The target was small ribosomal subunit protein eS6 from Candidatus Bathyarchaeota.

Target sequence: MPVLIISDPENGTSRKVEIDDQRLRSLVGTRIGSTIDGAVAEMQGYKLKLTGGTDKDGIPMRPDVHGSVKTSVVLSGGVGYKPKNKGEKKRKMVRGNTVNTDTTYLNFTIVDKPKGRKKEEQEPEPEPEPEIDEEEVEEQE

Starting antibody Fv, numbered sequentially along each chain: VH: QVQLVQSGAEVKKPGASVKVSCKASGYTFTSYYLNWVRQAPGQGLEWMGEIYLENGSTYYDEKFQGRVTMTRDTSISTAYMELSRLRSDDTAVYYCARGNDYSGKSLLYWGQGTTVTVSS VL: DIQMTQSPSFLSASVGDRVTITCRASQSIEFVLAWYQQKPEKAPKRLIYKADILDSGVPSRFSGSGSGTEFTLTISSLQPEDFATYYCQQILNPPATFGQGTKLEIK

All structures and binding changes described here were computed predictions, not experimental observations.

In the first trial, heavy-chain E54->L with light-chain Y49->R was predicted to weaken binding. E54, in CDR-H2, had only grazed target T35, and the framework residue Y49 had made no consistent contact. The variant could not be placed reliably on the target, so the contacts neither explained the loss nor singled out either substitution.

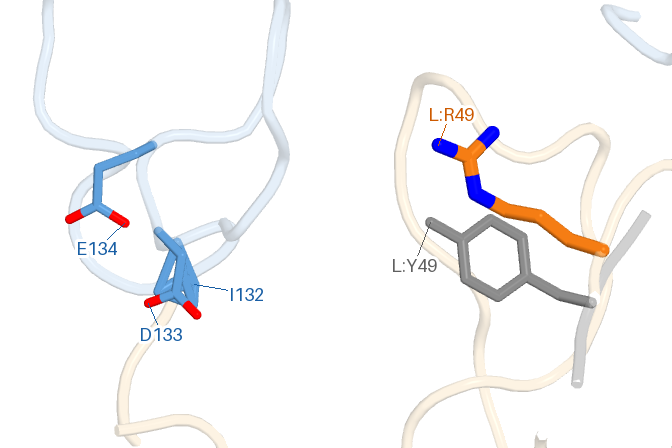
Light-chain Y49->R is shown with target I132, D133 and E134, with the old side chain gray, the new one orange and target residues blue. These views use one predicted model apiece and draw its polar contacts as dashes; only those that persist from model to model count as bonds in the text.

Pairing heavy-chain Y109->F with light-chain L92->I seemed to hurt predicted binding severely. Y109 in CDR-H3 had rested against target E129, and L92 in CDR-L3 against target S68. Removing a hydroxyl and moving a branch point were chemically modest changes, and without a dependable model of the complex their cost remained unexplained.

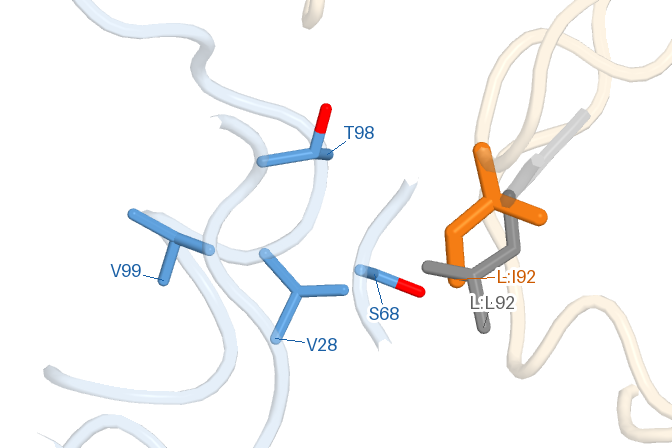
Light-chain L92->I is shown with target V28, S68, T98 and V99.

With heavy-chain Y52->T, computed affinity decreased relative to the starting design. The CDR-H2 tyrosine had packed against target S34, whereas threonine found no stable partner. The binder shifted, and heavy-chain Y102 lost contact with target I36. The short side chain probably could not span the gap that the ring had filled.

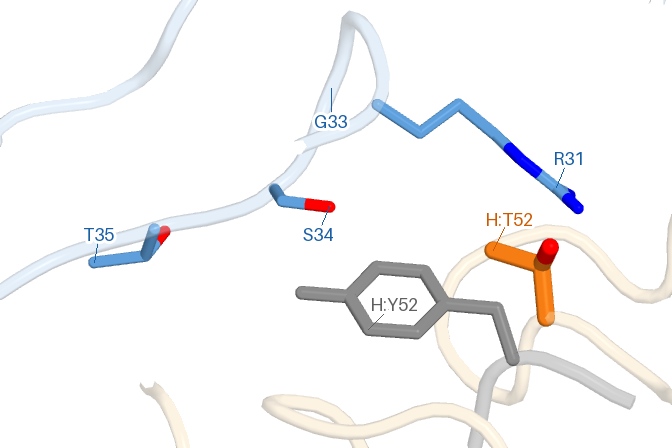
Heavy-chain Y52->T is shown with target R31, G33, S34 and T35.

In our computational screen, light-chain S56->L was predicted to weaken binding. This CDR-L2 serine had no persistent contact with the target, and its larger, hydrophobic replacement left the binder's placement uncertain. The contacts therefore offered no explanation.

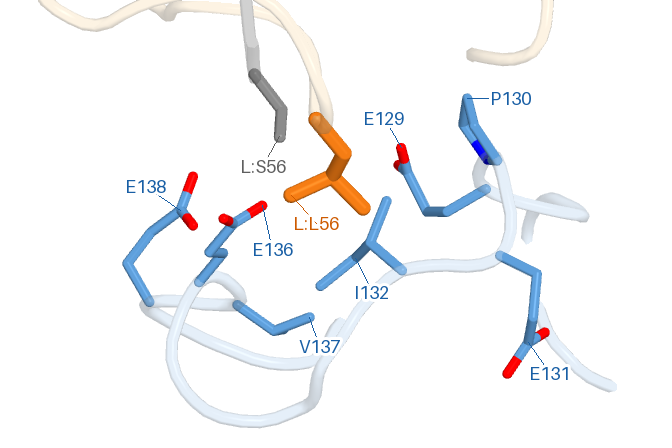
Light-chain S56->L is shown with target E129 to I132 and E136 to E138.

The heavy-chain K105->Q change seemed to help modelled binding. The CDR-H3 lysine had held a positive charge close to target R31, while neutral glutamine packed against that arginine and hydrogen-bonded to target S34. As the binder repositioned, heavy-chain D101 gained a salt bridge with target K47 and heavy-chain Y102 left target I36. Relief of charge repulsion was a likely cause of the gain, and the variant became the best design so far.

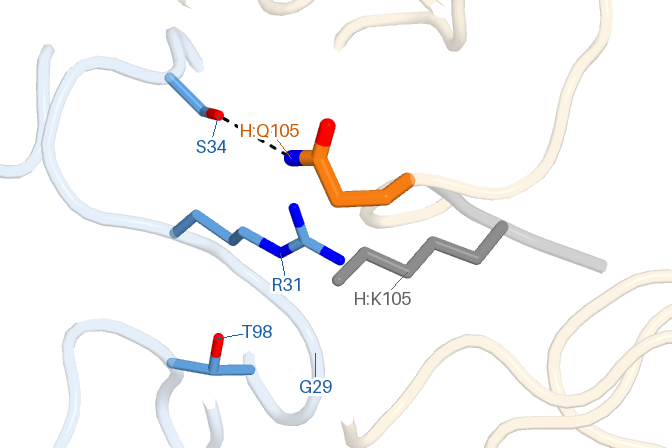
Heavy-chain K105->Q is shown with target G29, R31, S34 and T98.

The next variant carried heavy-chain F29->S and S31->D; predicted affinity decreased relative to the best design so far. In CDR-H1, S31 had only skimmed target G33, S34 and T35, whereas aspartate hydrogen-bonded to T35 and formed a salt bridge with target K49. Neither residue at position 29 engaged the target steadily. Losing the phenylalanine may have undermined the loop from within, outweighing the new bonds, but the substitutions were not tested separately.

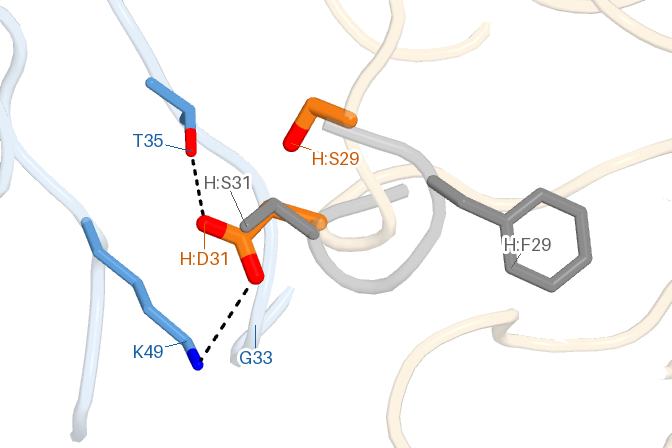
Heavy-chain S31->D and F29->S are shown with target G33, T35 and K49.

Heavy-chain Q105->D was predicted to leave binding about unchanged. Aspartate formed a salt bridge with target R31 in place of glutamine's packing there and its hydrogen bond to target S34. Light-chain E30 also lost a hydrogen bond to target T101. The charge pair apparently only repaid what was given up, so Q105 was retained.

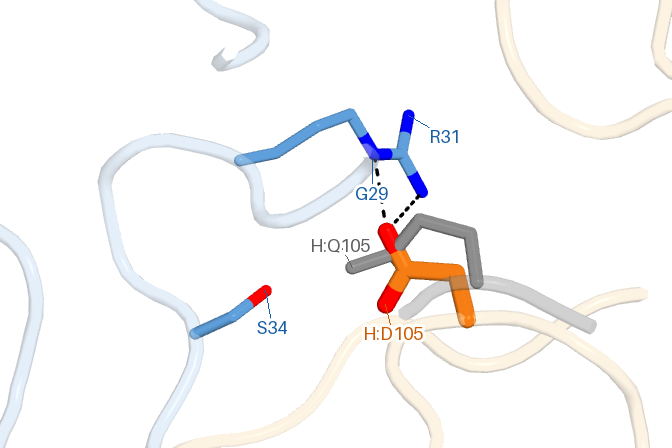
Heavy-chain Q105->D is shown with target G29, R31 and S34.

The light-chain F31->L change seemed to do little to computed binding. The CDR-L1 phenylalanine had lain against target R25 and V28, and leucine kept only the R25 contact as the binder moved. This suggested that the ring's contact with V28 was dispensable, although F31 stayed in the design.

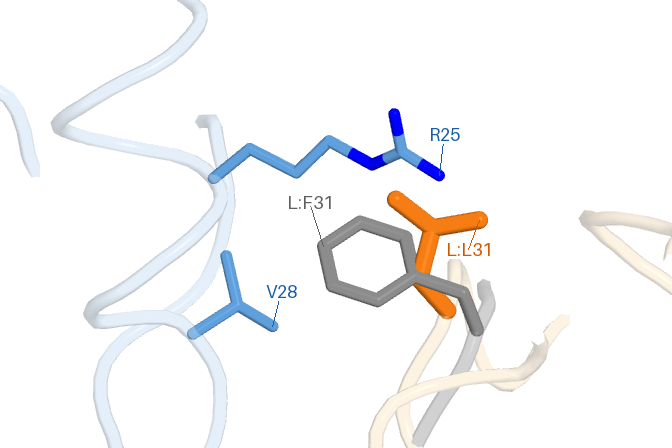
Light-chain F31->L is shown with target R25 and V28.

With light-chain D52->E, predicted affinity roughly matched that of the best design so far. The extra methylene let this CDR-L2 residue turn a marginal contact with target R25 into a salt bridge. The cost of desolvating and ordering two flexible, charged side chains may have cancelled the attraction, and the substitution was not kept.

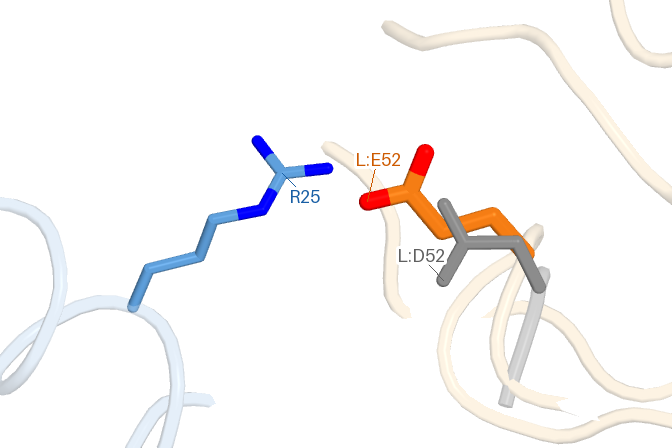
Light-chain D52->E is shown with target R25.

In the tenth trial, heavy-chain Y52->F together with Q105->H was predicted to strengthen binding. Phenylalanine preserved the ring's packing against target G33 but gave up tyrosine's hydrogen bond to that residue's backbone. Histidine retained glutamine's contacts with target R31 and S34 and added a hydrogen bond to the R31 backbone, while heavy-chain Y33 lost one to the backbone of target I32. The imidazole plausibly suited this site by combining a flat face with polar nitrogens, though neither substitution could be credited alone. Both were carried forward.

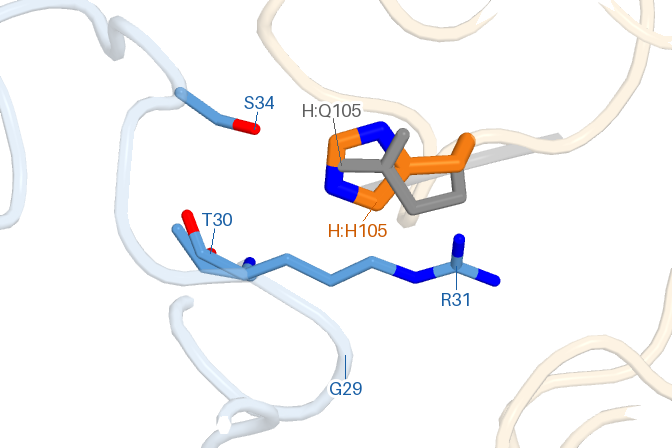
Heavy-chain Q105->H is shown with target G29, T30, R31 and S34.

The light-chain F31->D change seemed to make little difference to predicted binding. Aspartate merely brushed target R25 and V28, where the ring had packed. Light-chain E30 gained contact with V28, and light-chain K50 lost a hydrogen bond to the backbone of target S26. F31 was again retained, but tolerance of both leucine and aspartate implied a permissive position.

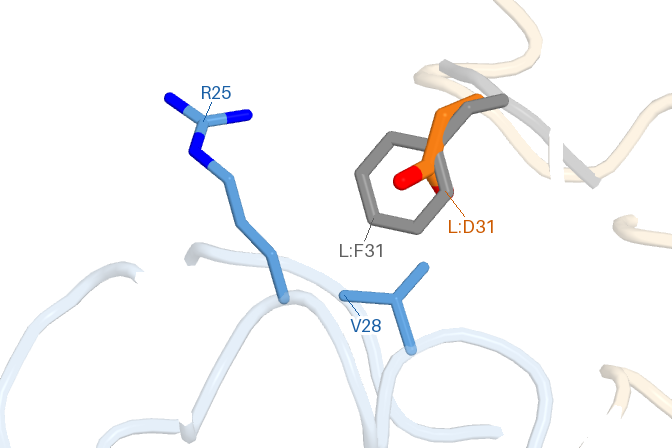
Light-chain F31->D is shown with target R25 and V28.

With light-chain L92->S, modelled affinity fell below that of the best design so far. Leucine had packed against target S68, whereas serine made only glancing contact with target G67, S68 and T98. The binder shifted, breaking hydrogen bonds from light-chain N93 to target S68 and from light-chain E30 to the backbone of target T101. Leucine's bulk and shape may have held these polar neighbours in register.

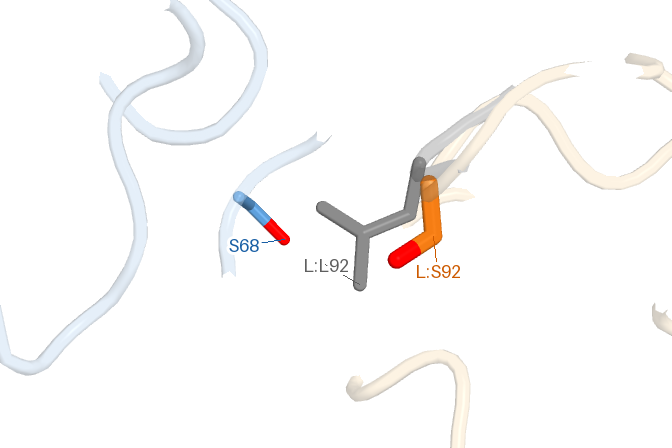
Light-chain L92->S is shown with target S68, with the old binder superimposed on the new pose.

Heavy-chain Y33->R combined with light-chain P94->W was predicted to weaken binding. In CDR-L3, proline had scarcely reached target H66 and G67, while tryptophan packed against both and against target R31 in a shifted complex. In CDR-H1, arginine kept tyrosine's contact with R31 but brought a like charge beside it. Repulsion would be consistent with the earlier result for heavy-chain K105, although the bulky tryptophan could also have been responsible.

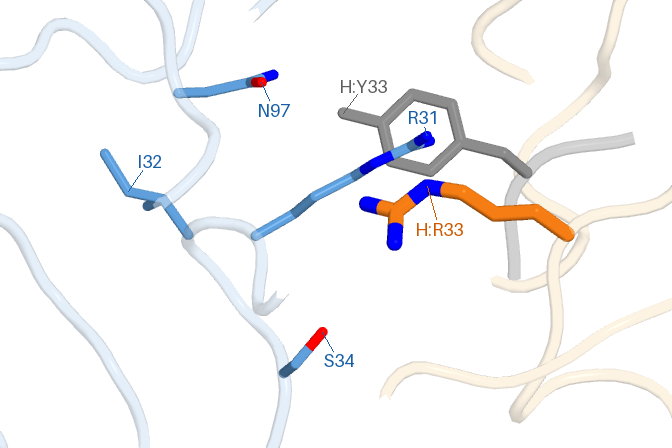
Heavy-chain Y33->R is shown with target R31, I32, S34 and N97.

The heavy-chain S31->Y change seemed to help predicted binding. Serine had only grazed target G33, but tyrosine lay against target T35, K47 and V111, and its backbone hydrogen-bonded to that of T35. Heavy-chain Y33 regained its bond to the target I32 backbone, and both Y33 and heavy-chain F52 gained packing against target S34, though light-chain E30 lost contacts with target T101. The ring probably covered unused surface and settled CDR-H1 against the target strand. This variant became the best design so far.

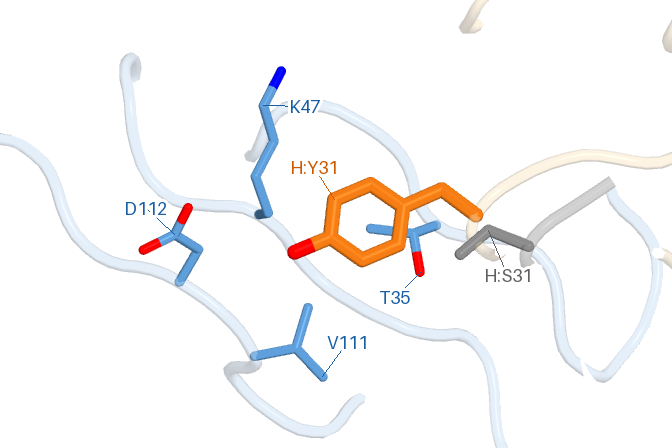
Heavy-chain S31->Y is shown with target T35, K47, V111 and D112.

Another variant carried heavy-chain E50->Y and D101->T; computed affinity decreased relative to the best design so far. Position 50, in CDR-H2, exchanged its salt bridge with target R31 for packing against target R31 and H66 and a hydrogen bond to H66. Position 101, in CDR-H3, left target I36 and the D37 backbone for target T30. The binder moved, restoring light-chain E30's contacts with target T101 but pulling heavy-chain Y31 from target T35 and K47. Either acidic residue, or both, may have anchored the heavy chain.

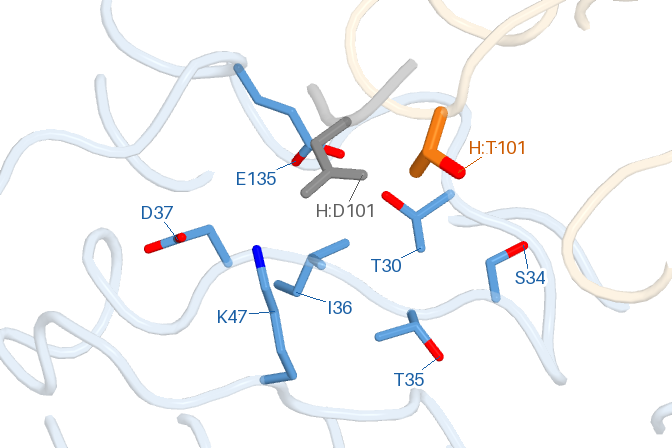
Heavy-chain D101->T is shown with target residues including T30, I36, D37 and K47.

In our computational screen, heavy-chain H105->I was predicted to weaken binding greatly. Isoleucine packed against target G29 and R31 but could not replace histidine's hydrogen bond to the R31 backbone. Heavy-chain Y33 and F52 both lost contact with target S34. Heavy-chain D101 gained a salt bridge with target K47, yet lost its bond to the backbone of target D37 and pressed close to that residue's negative charge. A branched, nonpolar side chain appeared to disrupt a site where glutamine, aspartate and histidine had all found polar partners.

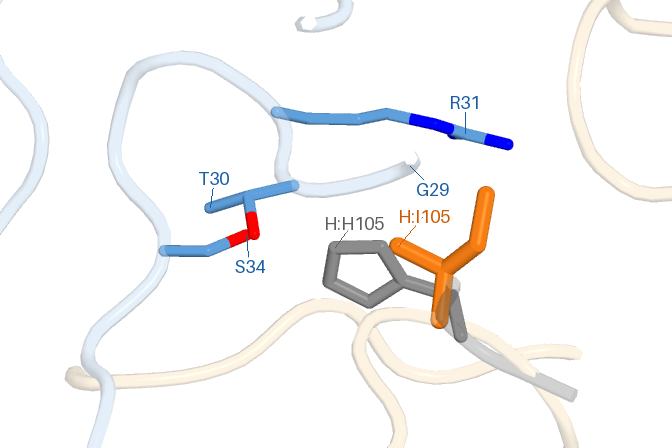
Heavy-chain H105->I is shown with target G29, T30, R31 and S34.

The best design overall carried heavy-chain S31->Y, Y52->F and K105->H, with the light chain unchanged. Its predicted binding was far better than that of the starting design, and its interface was modelled with confidence.

Final sequence: VH: QVQLVQSGAEVKKPGASVKVSCKASGYTFTYYYLNWVRQAPGQGLEWMGEIFLENGSTYYDEKFQGRVTMTRDTSISTAYMELSRLRSDDTAVYYCARGNDYSGHSLLYWGQGTTVTVSS VL: DIQMTQSPSFLSASVGDRVTITCRASQSIEFVLAWYQQKPEKAPKRLIYKADILDSGVPSRFSGSGSGTEFTLTISSLQPEDFATYYCQQILNPPATFGQGTKLEIK

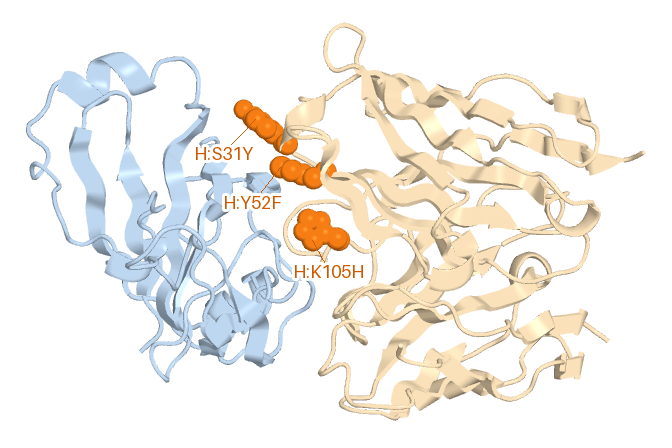
The whole final complex is shown with the target pale blue, the binder pale orange and the side chains that differ from the start as orange spheres.

Taken together, the predictions favored a binder organized around target R31 and the strand from G33 to D37. On the heavy chain, this meant an acidic E50 paired with that arginine, Y33 packed beside it, and a hydrogen-bonding residue such as histidine at position 105. Aromatic rings were preferred at heavy-chain positions 31 and 52, while D101 and Y102 of the same chain held target I36 and D37, with Y102 extending to target S26, L27, A39 and V40. On the light chain, the predictions favored keeping leucine at 92 beside the hydrogen-bonding N93, both against target S68, whereas position 31 accepted quite different side chains.

The predictions argued against positive charge near target R31, isoleucine at heavy-chain 105, and small residues at heavy-chain 52 or light-chain 92. An added salt bridge was not sufficient to improve computed binding; the favored variants combined close packing with hydrogen bonds to the target strand and its adjoining loop.